User: The site is a helical surface on a sigma factor from Alistipes megaguti, where aromatic and aliphatic side chains mingle with polar and positively charged ones. How can a nanobody cover the greasy parts while accommodating the rest?

The target sequence is: MYCPPPGFEEIYAKYKSYFVRIAMSYVWDRMAAEDIVTDSFVVFWTNRHDLDQRNIPTYIYTVIVRKCRNWLRDRVQHQRAHDTLQQTELRILEDS

The starting nanobody is: QVQLVESGGGLVQAGGSLTLSCVASGRTSSINIMGWFRQAPGKEREFVAAINLSGGSTNYADSVKGRFTISRDDAKNTVYLQMNSLKPEETAVYYCAATRIPLIPTEEDFYQYWGQGTQVTVSS

Predicted starting complex, target first:
Amino acid sequence: MYCPPPGFEEIYAKYKSYFVRIAMSYVWDRMAAEDIVTDSFVVFWTNRHDLDQRNIPTYIYTVIVRKCRNWLRDRVQHQRAHDTLQQTELRILEDS
Amino acid sequence: QVQLVESGGGLVQAGGSLTLSCVASGRTSSINIMGWFRQAPGKEREFVAAINLSGGSTNYADSVKGRFTISRDDAKNTVYLQMNSLKPEETAVYYCAATRIPLIPTEEDFYQYWGQGTQVTVSS
């Protein structure tokens, strides 16, 4: 089981609710929003030694937006992959 | 790169009014929020007010609600803080701040760009 290091929990608790509100504005799914925020803090914590202290919230925001956009793209891509697989199967049969 | 320049600070009697201005220049299309913080001598810098440049929504510290009004002039990339009924405890350096995050934060850590500050002194 992963135990978060000291300092991680303090920063996470300070900013979590603010960033969940931002993620919710993109994904409209509370569980997804909370998971995205948690994953984004892990990304921040992993890279924290390379960051200027004044850029930390902006960095986390950027990661959150990227993950939200990826989550949305995956849901759209799931719908389009169903339609595209149908078209691709037709193309493969025609080429064979 | 965004530069912020405050103006309008000065000396005012208690109960008086003052208007602060903040002009943004540079890559201003990248910022979503402009606002004001203040720092009294010996105290931590605290949130005063901010405005979302997209929709015009505002947020105010409880201590200034009803007395301070934040507004904007998009054509001039300028934000104004109208301060009415000023109290001596509002003596501070007032800083303009900006962020590209699109939800008004009240913690200074969220603001990327800062002006040099303008002194406001409210005499008894």

Advisor: It needs to match both shape and chemistry, and the starting design has no reliably predicted binding position. All structures and effects here come from computer prediction, not measurement. Numbering is sequential along each chain, without an antibody numbering scheme.

User: In the first trial, what does P102->I + D109->L in the binder do to binding?

Advisor: Predicted binding becomes weaker. These mutations replace a rigid proline and an acid in the CDR3 loop with hydrophobic side chains. Neither version docks convincingly, so contacts cannot explain the difference.

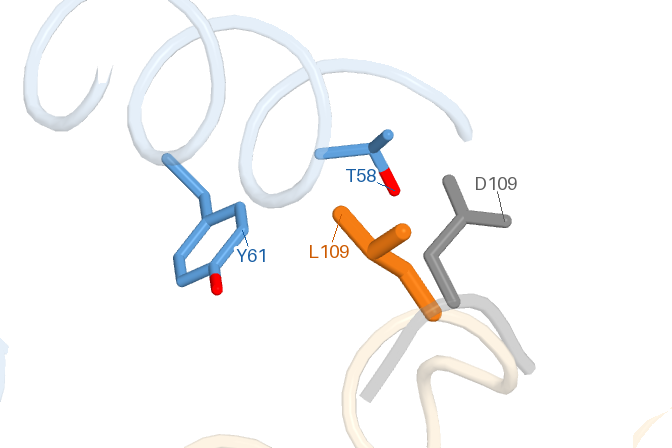
D109->L near target T58 and Y61, with the old binder laid onto the new pose; in close-ups, old side chains are gray, new ones orange and target residues blue. Dashes in these pictures mark polar contacts in a single prediction; the discussion ignores those that don't recur across predictions.

User: If the starting design acquires N32->P + P105->S, which way does binding move?

Advisor: Upward, the model suggests, making this the best design so far. A credible complex appears, with S105 in CDR3 against target Y18, while P32 in CDR1 makes no lasting contact. Losing proline may free CDR3 to fit, but this trial cannot separate the mutations.

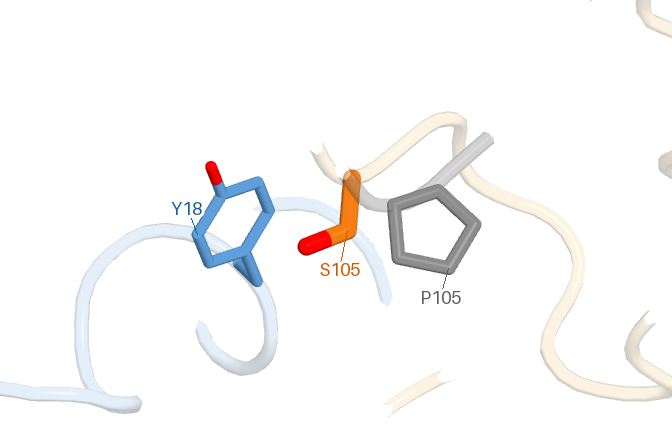
P105->S beside target Y18.

User: Is that binder improved by L103->F?

Advisor: It appears not; predicted binding worsens. L103 in CDR3 rests against target Y18, R21 and I22, and with phenylalanine the placement becomes uncertain. Both are hydrophobic, so the larger, flatter ring probably fits poorly.

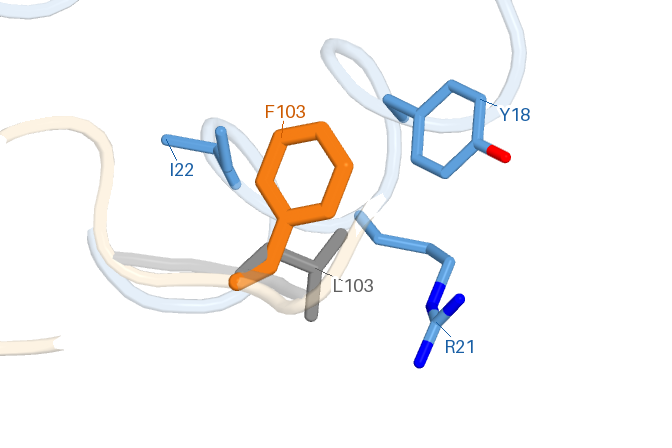
L103->F on the earlier design's pose, with target Y18, R21 and I22.

User: What consequence does I104->D + Q112->W have?

Advisor: Predicted binding becomes much weaker. In CDR3, I104 grazes target Y18 and Q112 hydrogen-bonds to target T58; the variant has no dependable docking. A new charge beside the ring, or a bulky tryptophan replacing a polar partner, could be responsible.

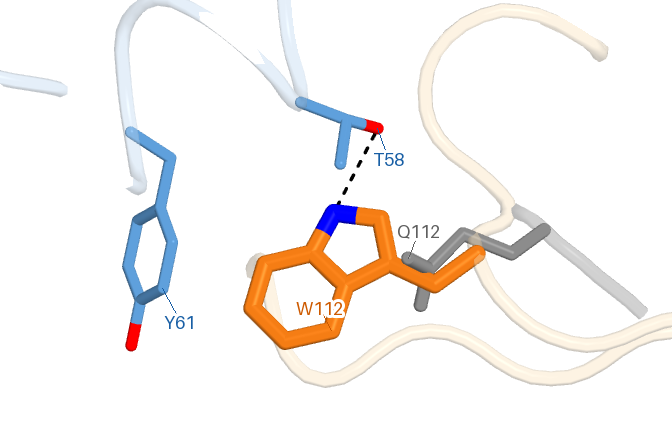
Q112->W near target T58 and Y61.

User: Suppose the best design so far takes P102->M + I104->Y. Where does binding go?

Advisor: Sharply downward, most likely. P102 lies against target Y61 and I104 only brushes target Y18, but with both enlarged the model cannot place the binder reliably. Crowding or a changed loop shape is plausible, with neither mutation singled out.

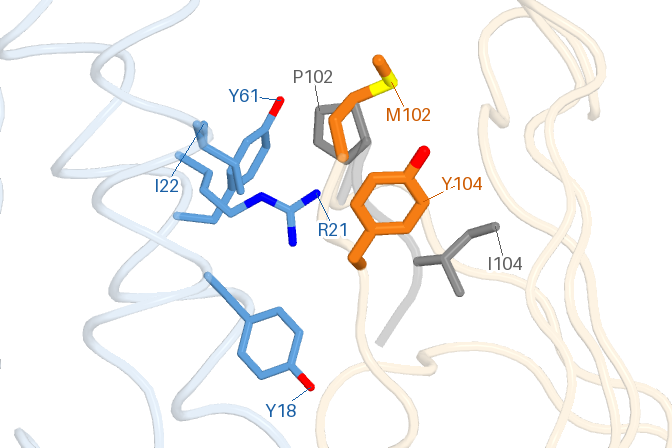
P102->M + I104->Y on the earlier design's pose, with target Y18, R21, I22 and Y61.

User: Does R100->V improve the binder?

Advisor: The prediction says so, and V100 is carried forward. This CDR3 position is marginal: arginine skims target Y61, and valine skims target T58 and Y61. Contacts explain little, though shedding a long, positive side chain may help near a site bearing lysine and arginines.

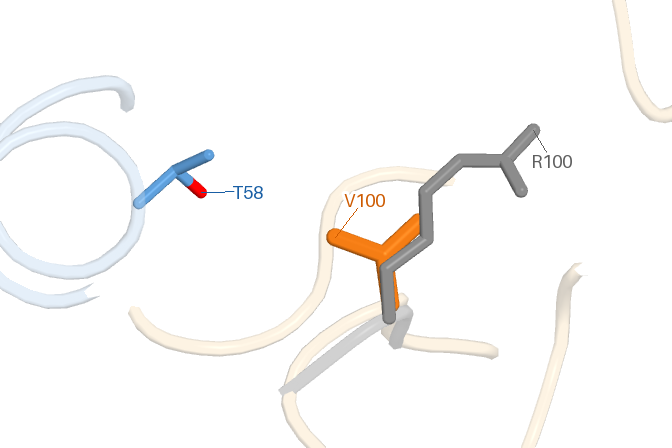
R100->V beside target T58.

User: How does T99->D + S105->T affect binding?

Advisor: It becomes much weaker in the prediction, with no convincing complex. T99, early in CDR3, has no stable target contact, while S105 sits against target Y18. The acid might disturb the loop, or threonine's extra methyl might crowd it.

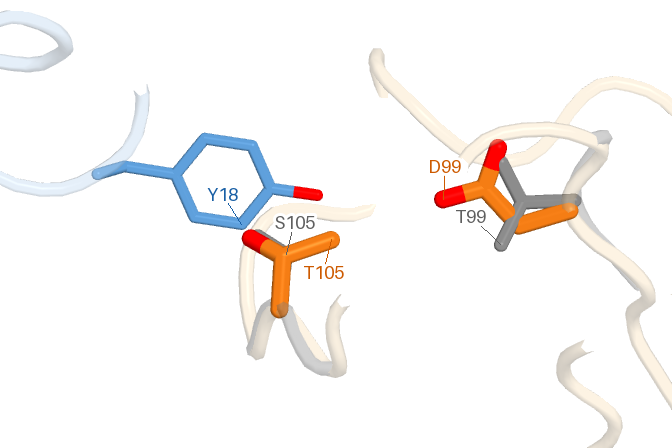
T99->D + S105->T on the earlier design's pose, with target Y18.

User: With S105->P alone, which direction would binding take?

Advisor: Steeply downward, by the model's estimate. Serine's contact with target Y18 gives way to an uncertain placement. This reversal isolates position 105 and suggests that removing proline mattered earlier, perhaps because proline restricts the backbone and lacks an amide hydrogen.

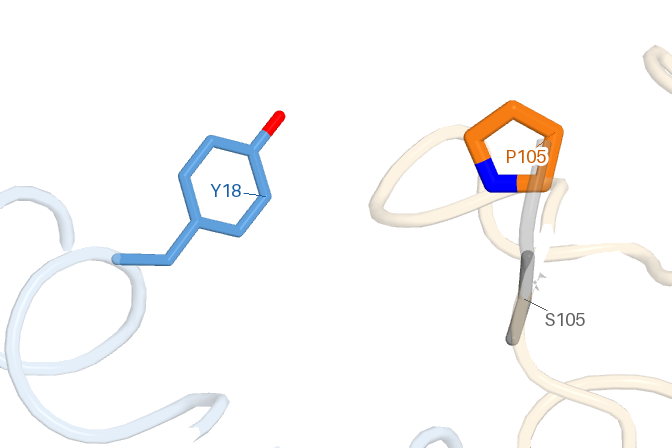
S105->P beside target Y18.

User: Is the binder improved by P102->I on its own?

Advisor: It appears so in the model, and this becomes the best design so far. Proline touches target Y61; isoleucine also reaches target I22, plausibly covering more hydrophobic surface. Elsewhere, binder E107 gains a hydrogen bond to target Y15, while binder D109 loses its salt bridge to target K14. This mutation belonged to the first trial's unfavorable pair, so context seems to matter.

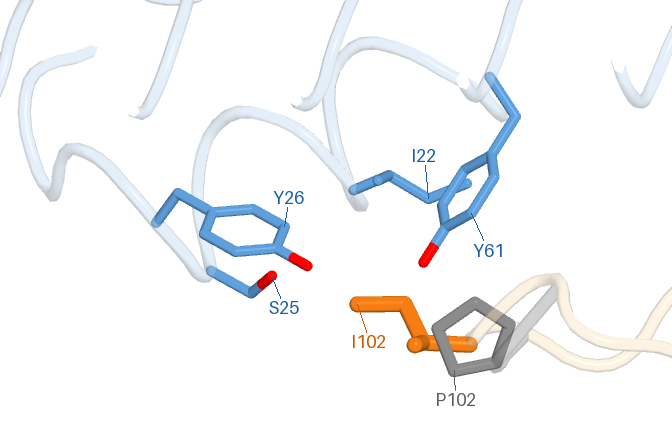
P102->I with target I22, S25, Y26 and Y61.

User: What does G55->S do to binding?

Advisor: Essentially nothing, according to the prediction, so it is not kept. Neither glycine nor serine at this CDR2 position makes steady contact with the target.

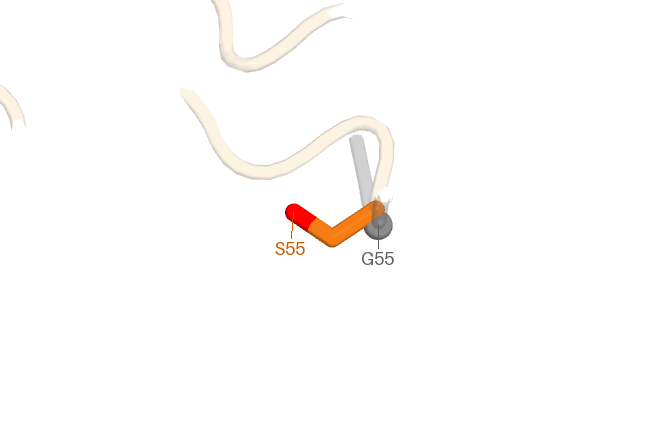
G55->S, with no target residue close enough to draw.

User: If the design acquires L103->I + F110->V, where does binding move?

Advisor: Far downward, most likely, leaving no trustworthy docking. Binder L103 contacts target Y18, R21 and I22, with a backbone hydrogen bond to Y18. F110 in CDR3 nestles among target Y15, Y18, F19 and P57. Valine probably cannot fill that aromatic niche, though isoleucine's different branching could also hurt.

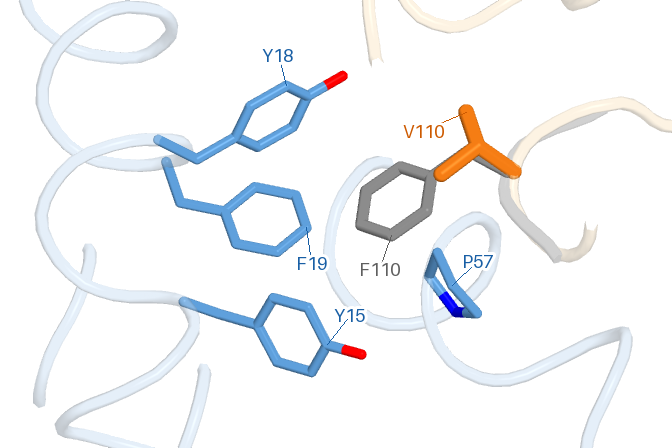
F110->V on the earlier design's pose, with target Y15, Y18, F19 and P57.

User: Is N52->R + G55->S an improvement?

Advisor: It is predicted to be, and both mutations are kept. Neither CDR2 position holds a target contact before or after, so the reason is unclear. Since G55->S alone is neutral, R52 seems to matter, by itself or together with S55.

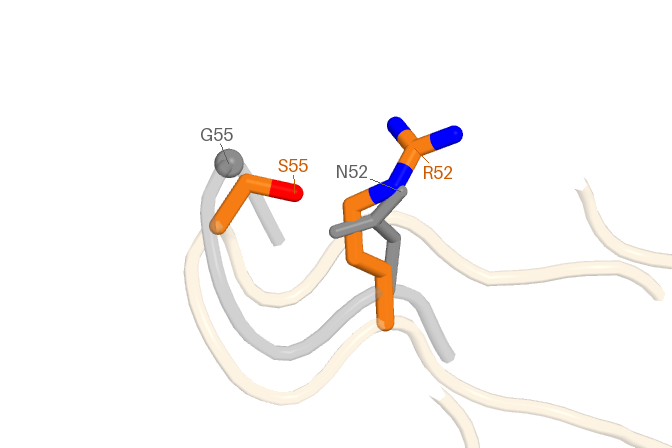
N52->R + G55->S, with no target residue near enough to draw.

User: What follows from I101->E?

Advisor: Much weaker predicted binding. I101 in CDR3 sits among target Y18, P57 and Y61, and with glutamate no reliable complex emerges. Burying a carboxylate among those rings would probably cost its hydration without supplying a countercharge.

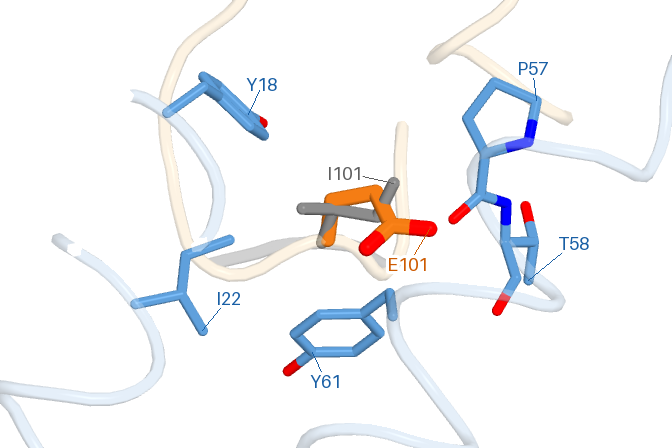
I101->E on the earlier design's pose, with target Y18, I22, P57, T58 and Y61.

User: Which way would S105->N + D109->L move binding?

Advisor: Upward, in the prediction, so both join the best design so far. Binder N105 keeps serine's contact with target Y18. Binder D109 touches target P57, whereas leucine touches both P57 and R54. With the aspartate's salt bridge already gone, a hydrophobic side chain may suit this spot better, although neither mutation is isolated.

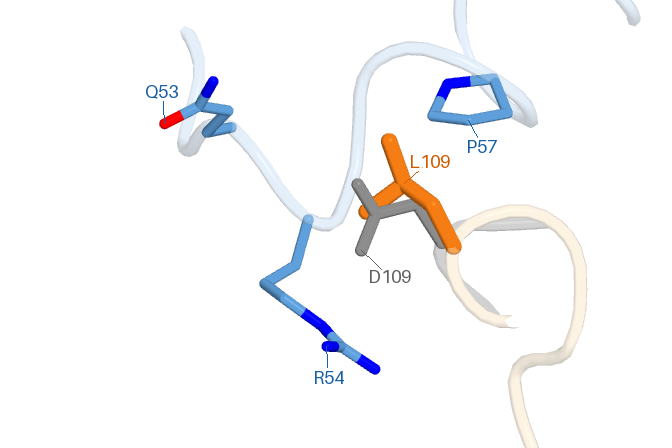
D109->L with target Q53, R54 and P57.

User: Does the binder benefit from I102->S + L109->F?

Advisor: It appears not; modelled binding worsens greatly. Binder I102 covers target I22, Y26 and Y61, while serine only hydrogen-bonds to Y61. Binder F109 leaves target R54, keeps P57 and reaches I11, Y15 and F19. Binder E107 now meets target Y18, but binder I101 and L103 lose that residue, including L103's backbone hydrogen bond. The new contacts seem to come at the expense of the central fit.

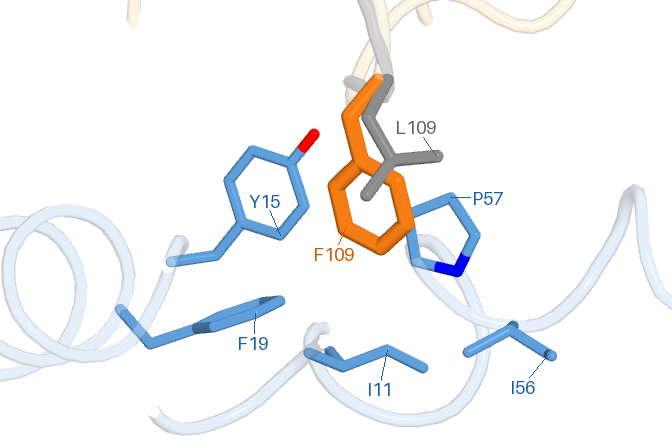
L109->F with target I11, Y15, F19, I56 and P57, the old binder laid onto the new pose.

User: What consequence does F110->P have?

Advisor: Computed binding becomes much weaker, and the docking turns uncertain. Phenylalanine fits against target Y15, Y18, F19 and P57. Proline removes that aromatic surface and constrains the backbone, either of which could unseat the loop.

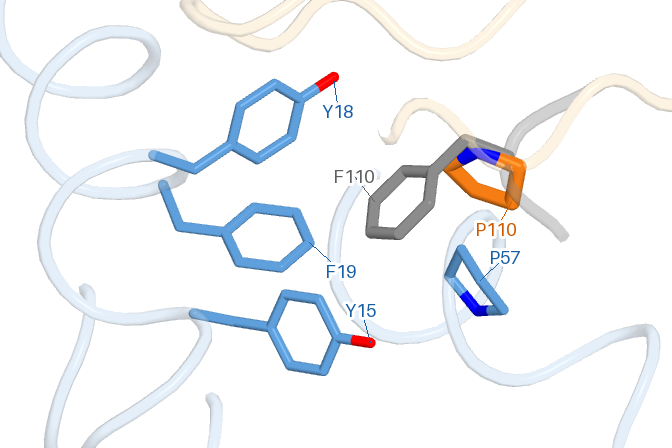
F110->P on the earlier design's pose, with target Y15, Y18, F19 and P57.

User: Given I101->F, where would binding head?

Advisor: Strongly downward, the model indicates. Phenylalanine touches the same target residues as isoleucine, Y18, P57, T58 and Y61, but neighboring binder I102 loses target Y61. The ring may displace its neighbor, suggesting that size matters here as well as hydrophobicity.

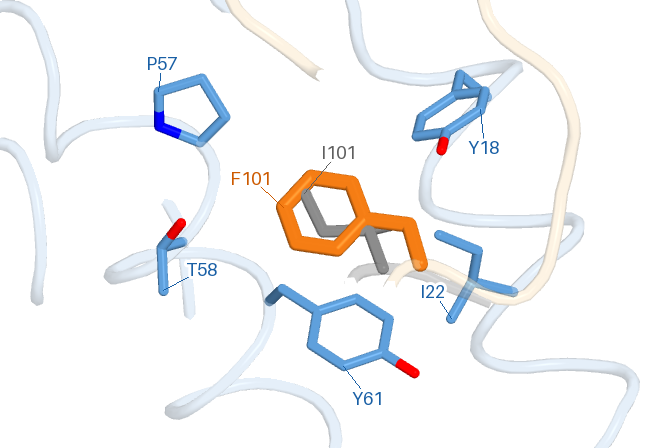
I101->F with target Y18, I22, P57, T58 and Y61.

User: Is the design improved by N105->Y?

Advisor: Apparently not; predicted binding falls sharply. Asparagine lies against target Y18, while tyrosine leaves the binder without a clear placement. Two tyrosines can stack, but this position may lack room for a ring.

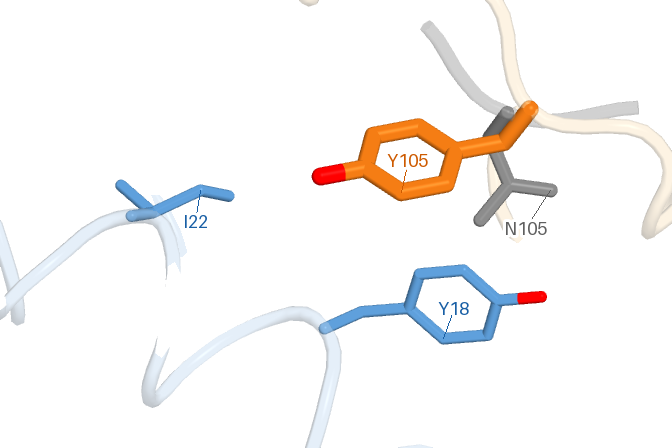
N105->Y with target Y18 and I22.

User: What does L109->I do to binding?

Advisor: It becomes far weaker in the prediction. Leucine contacts target R54 and P57, whereas isoleucine yields no credible complex. They are isomers, so branching closer to the backbone presumably upsets the packing or loop shape.

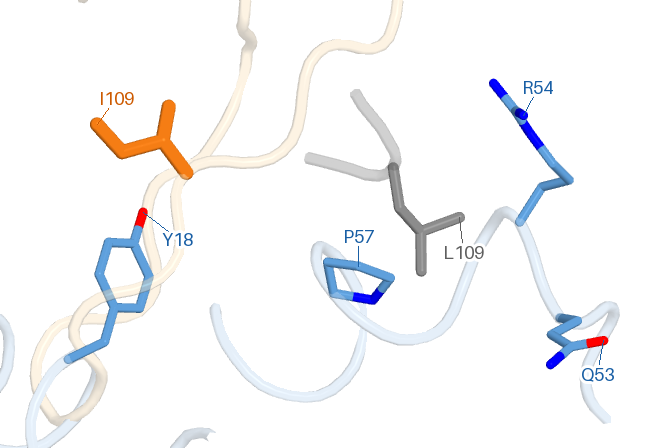
L109->I on the earlier design's pose, with target Y18, Q53, R54 and P57.

User: Which design is best overall?

Advisor: The one carrying N32->P + N52->R + G55->S + R100->V + P102->I + P105->N + D109->L. It is predicted to bind far better than the start, with a confidently modelled interface.

Its sequence is: QVQLVESGGGLVQAGGSLTLSCVASGRTSSIPIMGWFRQAPGKEREFVAAIRLSSGSTNYADSVKGRFTISRDDAKNTVYLQMNSLKPEETAVYYCAATVIILINTEELFYQYWGQGTQVTVSS

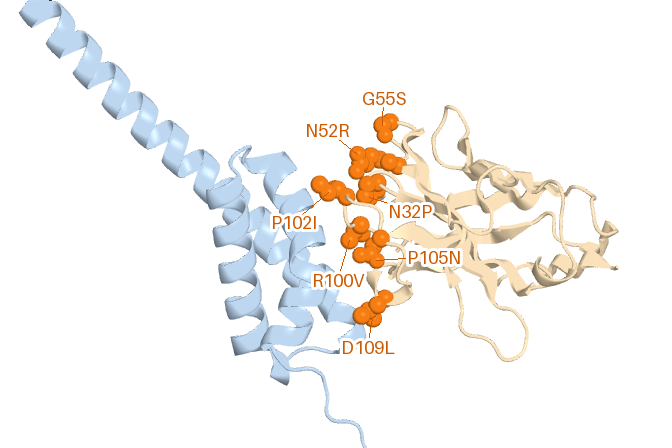
The final complex, with the target pale blue, the binder pale orange and side chains differing from the start as orange spheres.

User: What does this target want from a binder?

Advisor: The predictions favor a closely fitted, largely hydrophobic CDR3 around target Y18. Medium aliphatic side chains suit three consecutive binder positions: I101 against target Y18, P57, T58 and Y61; I102 against target I22, Y26 and Y61; and L103 against target Y18, R21 and I22, with its backbone hydrogen bond to Y18. Binder F110 supplies a ring for target Y15, Y18, F19 and P57, and binder L109 fits against target R54 and P57.

Polar residues complete the modelled interface. Small serine or asparagine suits binder position 105 beside target Y18. Binder E107 forms a salt bridge with target K14 and a hydrogen bond with target Y15, while binder Q112 rests on target T58.

The predictions argue against an acid at binder position 101, aromatic rings at 101, 103 or 105, proline at 105 or 110, and isoleucine at 109. They favor hydrophobic side chains only where the shape fits.